Changing a nanobody against a Colletotrichum zoysiae protein

The target is a Cyanovirin-N domain-containing protein from Colletotrichum zoysiae.

Target sequence: MKTSITKALVITLAATVKVAKACADYSQCRCTMADGSINATITTQACALYHKAAGLDGTSGFGLTPALDDDNVVWCVDGDVDDGKRHTYVDNCKMREFCTQAGATGNDSLCRVKVPQP

Starting nanobody, numbered sequentially along its chain: QVQLVESGGGSVQAGGSLRLSCAASGTTSRMPTMGWFRQAPGKEREGVAALDLFLGIGYYADSVKGRFTVSLDNAKNTVYLQMNSLKPEDTALYYCAAKGVIYSSGGGPTVKMYWGQGTQVTVSA

In silico complex, binder last:
């Protein structure tokens, strides 16, 4: 007995499935917590992890650093490296991974100011 | 706008020490990073050290680790580079640099680099 997955079952399953956010570059990202709170320490730690993983130690120490916005919320922000010859952006998917490593309990990073694709 | 003024350069014999200073002035409430670059004659400018002003974490080029220390005096808004065990290959023009993040009303952040004019360090054999 192989009853094809009914139209209704397939439609219901497709209607409830959320597509994971595509990876893209942003000017700033922060970590999220499951309870909706903002945790400056976790975002700062995630940003430091990202900074190191991006190879920004020593010679490019100005990329991917924590900064406050106008509401005193901490974000990991983009920056120029190599005397302005390159610019380092925040990838939302990599930031999500570093947020998890830093102890974030939310499902994803929260990012803003998306960089246009080439 | 941010203005950066370096001082403390000079001549020293190998094995000696120098302390560079970089005083920042202007409206600078959003500078997450300050640090030092250097350029030796005939070479590309290279990063030496950077200080995350938010966490107080220093980052160093491999060639200077263990010899150089970057620090901040919050009261004077001044970043220092303590250079110990100096070698002739440390001879260069040293630049202070700062990363600024500017948030405008209704716009996204703007990242801007600010540069000092440089101070000469000469290490004789």
């Amino acid at each position: 007995m192989k009853t094809s997955i009914t139209k209704a079952l397939v439609i219901t399953l497709a209607a409830t499935v959320k597509v994971a956010k595509a990876c893209a570059d942003y000017s700033q990202c922060r970590c999220t917590m499951a309870d909706g709170s903002i945790n400056a320490t976790i975002t700062t730690q995630a940003c430091a992890l990202y900074h190191k993983a991006a190879g920004l130690d020593g010679t490019s120490g100005f990329g991917l650093t924590p900064a406050l916005d106008d509401d005193n919320v901490v974000w990991c922000v983009d920056g120029d490296v190599d005397d302005g010859k390159r610019h380092t952006y925040v990838d939302n998917c990599k930031m999500r991974e570093f947020c998890t490593q830093a102890g974030a309990t939310g499902n994803d990073s929260l990012c803003r100011v998306k960089v246009p694709q080439p | 706008q941010v203005q950066l003024v370096e001082s403390g350069g000079g001549s020293v014999q190998a094995g000696g020490s120098l302390r560079l200073s970089c005083a920042a002035s202007g409206t600078t409430s959003r500078m997450p990073t300050m640090g030092w670059f250097r350029q030796a004659p005939g070479k590309e400018r290279e990063g030496v050290a950077a200080l995350d002003l938010f966490l107080g974490i220093g980052y160093y080029a491999d060639s200077v680790k263990g010899r150089f220390t970057v620090s901040l005096d919050n009261a004077k808004n001044t970043v220092y580079l303590q250079m110990n065990s100096l070698k002739p290959e440390d001879t260069a023009l040293y630049y202070c640099a700062a990363k600024g993040v500017i948030y405008s009303s209704g716009g996204g952040p703007t990242v801007k680099m600010y540069w000092g004019q440089g101070t000469q360090v000469t290490v004789s054999a």

All structures and outcomes here come from computed predictions and comparisons between them, not from measurement.

1. The change V101→T is made in CDR3 of the starting nanobody, which serves as the reference until a variant improves on it. V101 only grazes the target's A67 and V77. Predicted affinity falls, so valine stays. The variant cannot be placed reliably on the target, leaving its contacts unknown. Threonine swaps a methyl group for a hydroxyl, which may be poorly suited to these nonpolar neighbors.

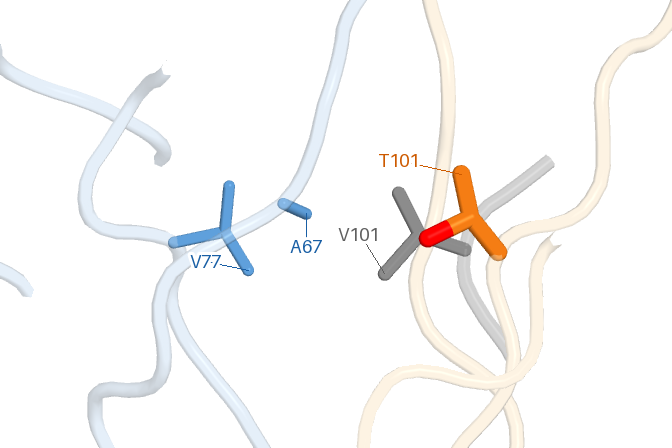
V101→T is overlaid on the reference pose near target A67 and V77, with the old side chain in gray, the new one in orange and target residues in blue. Each close-up shows one of several predicted models, with close polar atoms joined by dashes; only those that persist from model to model count as bonds in the text.

2. This trial pairs F54→I in CDR2 with A97→W in CDR3. F54 lies against the target's T44, P66, L68 and V74, and A97 against its F62. The calculation favors the pair, and both enter the reference. The nanobody shifts: I54 keeps P66 and V74, W97 meets target S60 and G61, and binder R30 gives up its bonds to target D69 and D70. A broad indole ring may suit the backbone exposed by serine and glycine, but neither change can be credited separately.

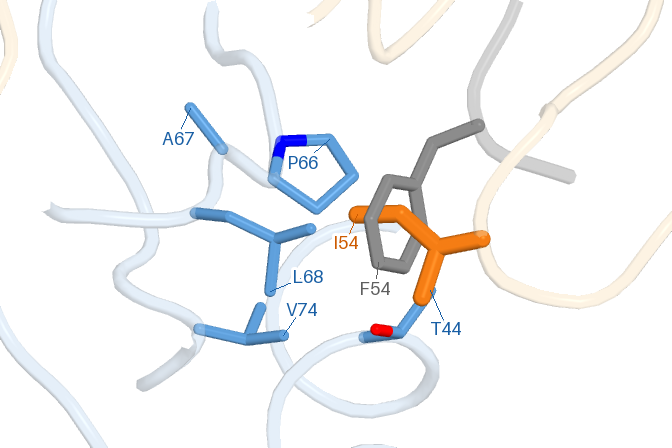
F54→I is shown with target T44, P66, A67, L68 and V74.

3. K99→W and P109→A both alter CDR3. K99 hydrogen-bonds to the target's T65 and the backbone of G61, while P109 touches target Q28, D69 and V77 and bonds to Q28 through its own backbone. Predicted affinity falls sharply, and the reference stands. No dependable pose emerges. Plausibly, tryptophan cannot reproduce the bonds of lysine's flexible, charged tip, and alanine covers less surface than proline, though either could dominate.

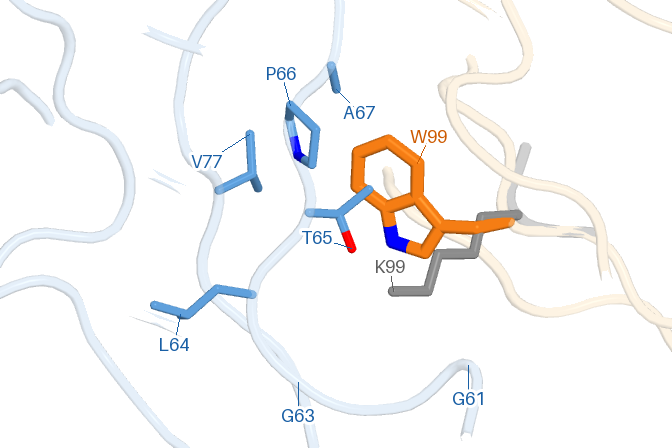
K99→W is overlaid on the reference pose among target G61, T65, A67 and V77.

4. Y103→I and P109→I put two isoleucines in CDR3. Y103 rests against target L68, D69 and D70 and hydrogen-bonds to the L68 backbone; P109 meets target Q28, D69 and V77. The result is a large rise in predicted affinity, and this variant becomes the reference. I103 now contacts the target's A67, D69 and W75, and I109 its S27, Q28 and V77. Binder R30 also regains its bond to the D69 backbone. Branched hydrocarbon side chains probably fit the nonpolar strand surface of A67, W75 and V77, although the gain belongs to the pair.

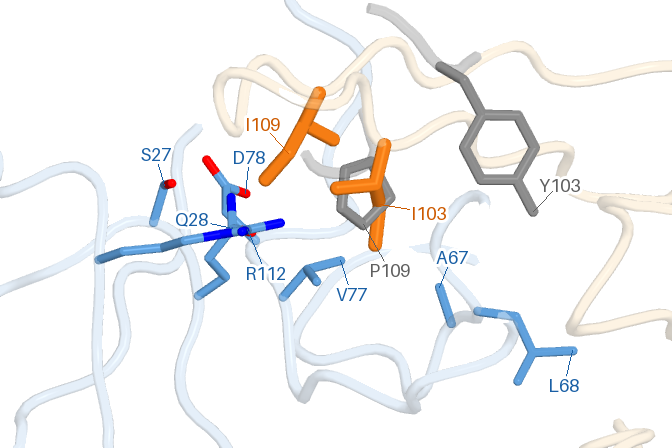
Y103→I and P109→I appear with target S27, Q28, A67, L68 and V77.

5. A50→P in CDR2 comes with V111→L in CDR3. A50 lightly brushes target G58 and T59, while V111 sits against target G79, D80 and V81. The pair is strongly disfavored by the calculation and is dropped. In a shifted pose, P50 touches T59, L111 moves to target T65 and V77, and binder R30 loses its bond to target D69. Proline may strain the local backbone, or the longer leucine may displace CDR3; this trial cannot tell which.

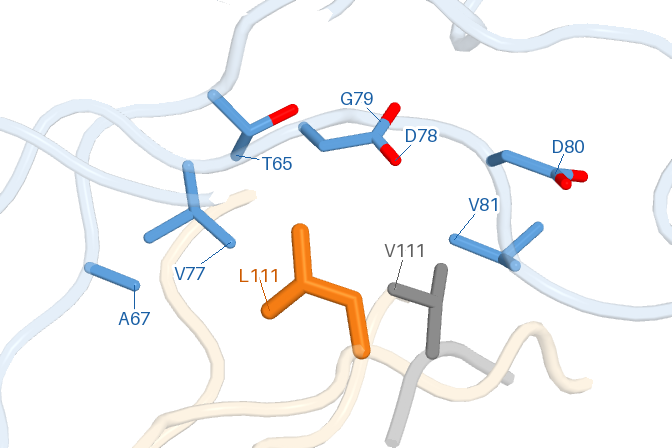
V111→L is shown with target T65, V77, G79, D80 and V81.

6. Here V111→L is combined with T33→W in CDR1. T33 makes only glancing contact with target T65, and V111 lies along target G79 to V81. Predicted affinity falls steeply, so neither is kept. W33 reaches the target's H51, G58 and G61 to G63, but L111 retains only G79, and binder I54 loses target T44 and V74. The bulky ring may win its contacts at the expense of better-fitting ones nearby.

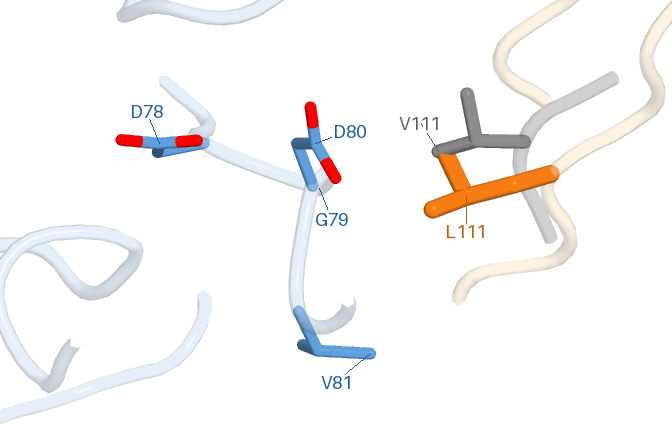
V111→L appears beside target D78, G79, D80 and V81.

7. K99→R keeps a positive charge at this CDR3 position. The lysine hydrogen-bonds to target T65 and to the backbones of G61 and G79. The calculation disfavors arginine, and lysine remains. R99 preserves those bonds, adds one to the target's G63 backbone and touches its F62, so the contacts do not explain the result. Perhaps the site suits a compact charged tip better than a broad one.

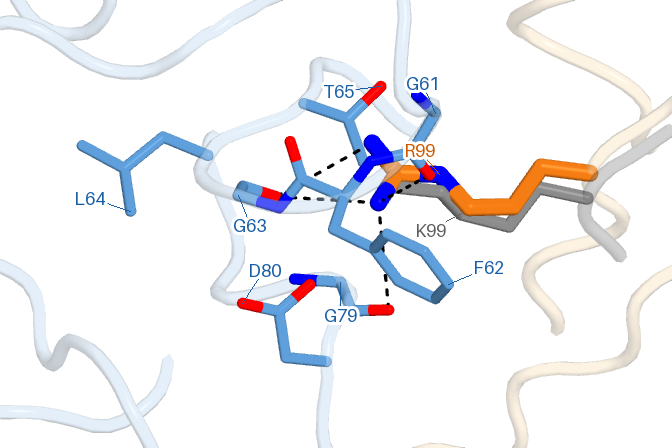
K99→R is shown among target G61, F62, G63, T65 and G79.

8. R30→H in CDR1 accompanies I57→T in CDR2. R30 hydrogen-bonds to the backbone of target D69, whereas I57 just skims target T44, Q45 and A48. A large fall in predicted affinity follows, leaving the reference as it is. Neither new residue holds a steady contact, and binder I54 and L55 lose target V74 and T41, respectively. Histidine is shorter than arginine and mostly uncharged, so it probably serves the acidic D69 and D70 region less well, though the threonine may contribute too.

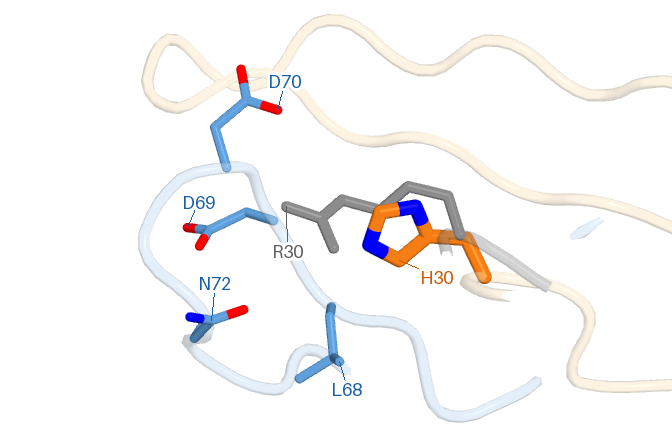
R30→H appears with target L68, D69, D70 and N72.

9. I57→V is tried with G107→T in CDR3. I57 sits at the edge of the target helix bearing T44, Q45 and A48, and the G107 backbone hydrogen-bonds to target Q28. Predicted affinity falls, and both changes are set aside. V57 has no stable partner, while T107 only brushes target Q28 and R112, without the hydrogen bond. Glycine may permit a backbone shape that branched threonine resists, but its effect is not isolated.

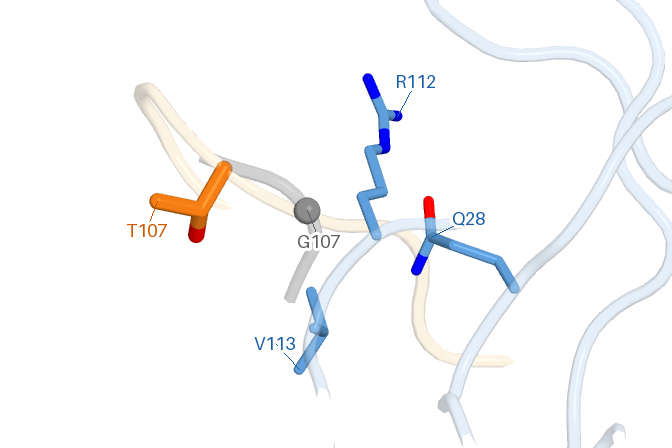
G107→T is shown near target Q28, R112 and V113.

10. V111→L is now made alone, replacing the valine that contacts target G79, D80 and V81. It is disfavored by the calculation, so valine is retained. Leucine relocates to target T65 and V77, and binder I109 no longer nestles against target Q28, suggesting that extra length disturbs this part of CDR3. The fall is smaller than in trials 5 and 6, so A50→P and T33→W probably carry costs of their own.

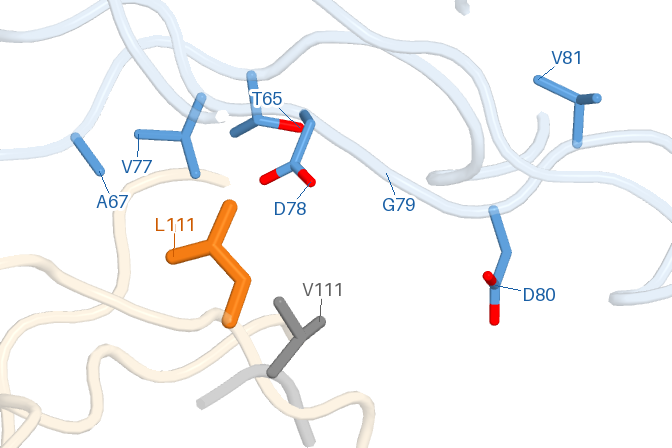
V111→L appears among target T65, A67, V77 and G79 to V81.

11. Y59→F in CDR2 is paired with V111→I. Y59 leans on target G58, and V111 on target G79 to V81. Predicted affinity falls, and the reference is unchanged. F59 still meets G58, but I111 holds only G79. As with leucine, a larger side chain may fit position 111 poorly, although loss of the tyrosine hydroxyl could also matter.

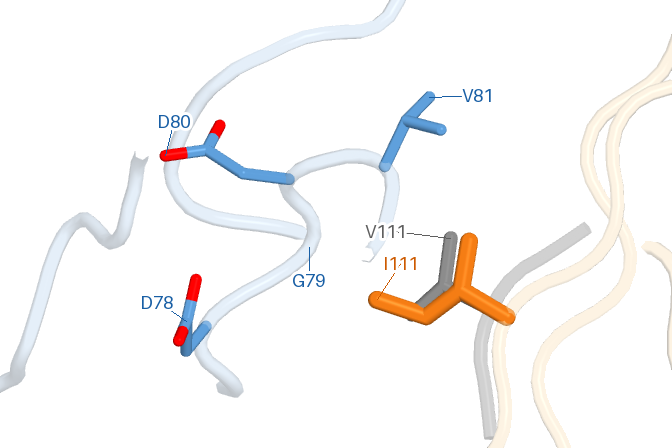
V111→I is shown beside target D78, G79, D80 and V81.

12. G108→Y adds an aromatic side chain at a CDR3 position that has no lasting contact with the target. Predicted affinity rises, and Y108 joins the reference. The tyrosine lies against target R112 and V113, while a few contacts elsewhere come and go. Its ring probably helps by covering unused surface, since aromatic faces pair well with both arginine and valine.

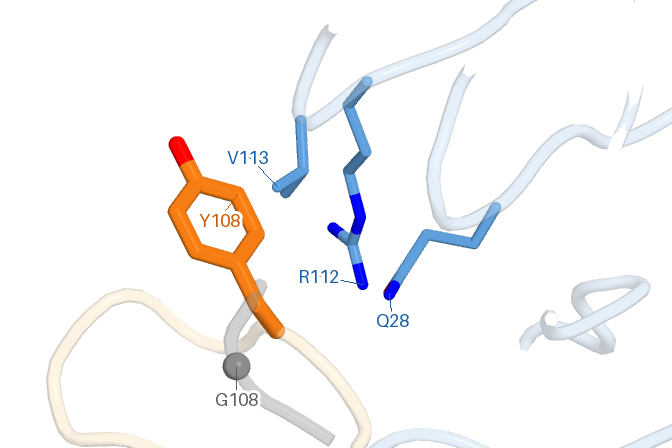
G108→Y appears with target Q28, R112 and V113.

13. P32→Y replaces a CDR1 proline that rests on target T65 and A67. The calculation disfavors the change, and proline stays. Y32 contacts target A67 and L68 instead, and binder R30 loses its bond to the target's D69 backbone. The compact, rigid proline may hold CDR1 in a shape that supports this bond.

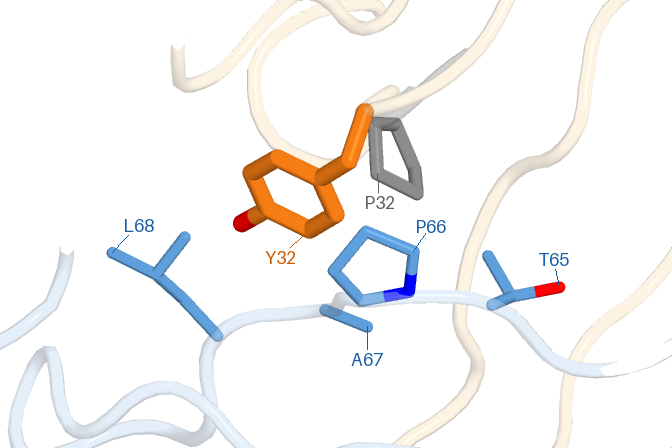
P32→Y is shown along target T65, P66, A67 and L68.

14. W97→L and I103→K are made together in CDR3. W97 covers target S60 and G61, and I103 touches target D69 and D70. Predicted affinity falls by a wide margin, so neither is carried forward. K103 forms a salt bridge with D70, but L97 finds no steady contact, and the backbone of binder G107 loses a hydrogen bond to target R112. The new charge pair apparently cannot offset the loss of the ring, the isoleucine, or both.

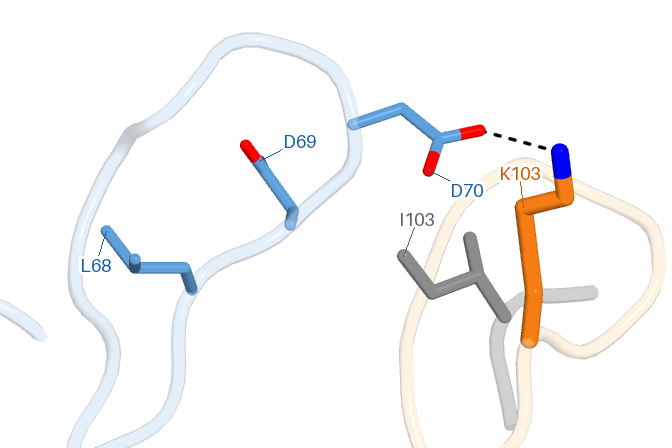
I103→K appears beside target L68, D69 and D70.

15. T33→A trims a CDR1 residue that scarcely reaches target T65. The change is favored by the calculation and enters the reference. A33 has no persistent target contact, but binder R30 gains one with target D70, and binder A50 with target T59. The benefit seems indirect: a smaller residue may let its neighbors settle, consistent with the poor showing of the variant carrying tryptophan here.

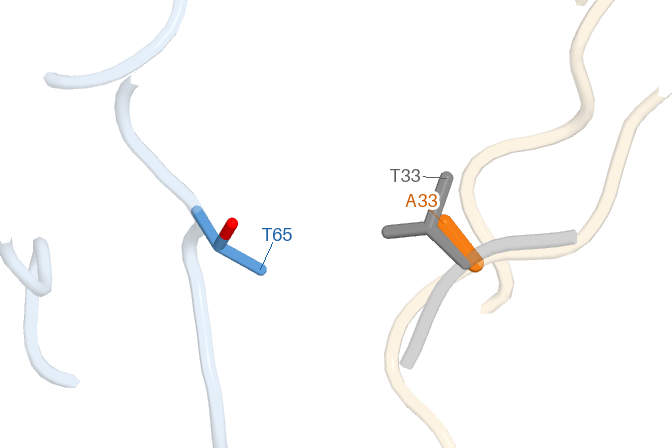
T33→A is shown with target T65.

The best design overall carries T33→A, F54→I, A97→W, Y103→I, G108→Y and P109→I. Its predicted affinity is far above that of the start, and its interface is modelled with confidence.

Final sequence: QVQLVESGGGSVQAGGSLRLSCAASGTTSRMPAMGWFRQAPGKEREGVAALDLILGIGYYADSVKGRFTVSLDNAKNTVYLQMNSLKPEDTALYYCWAKGVIISSGGYITVKMYWGQGTQVTVSA

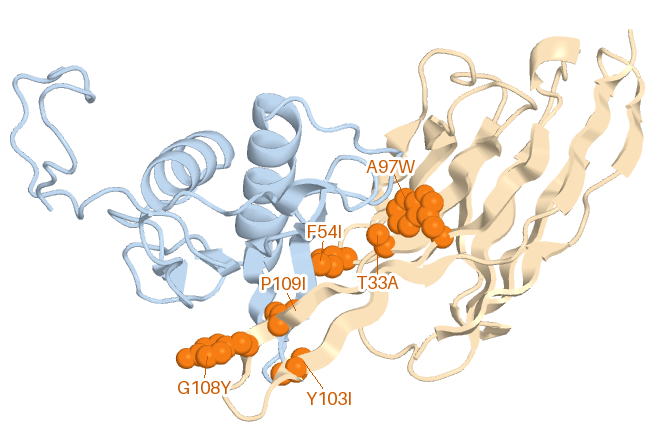
The whole final complex shows the target in pale blue, the binder in pale orange and the side chains that differ from the start as orange spheres.

Against this target, the predictions favor an interface led by CDR3. They prefer tryptophan at binder position 97 against the target's T59 to G61 loop, lysine at 99 bonding to G61 and T65, and tyrosine at 108 over R112 and V113. They also favor branched nonpolar residues, each introduced as part of a pair: in the final model, I54 lies by target P66 and V74, I103 by D69 and D70, and I109 by A67, W75 and V77. In CDR1, the preferred combination is arginine at 30 reaching the target's D69 backbone, proline at 32 and a small residue at 33.

The calculation argues against enlarging binder P32, K99 or V111 and against making V101 polar. Less certainly, because the changes come in pairs, it disfavors proline at 50, bulk at 33 and replacing G107. Extra hydrogen bonds or a new salt bridge do not by themselves ensure a rise in predicted affinity.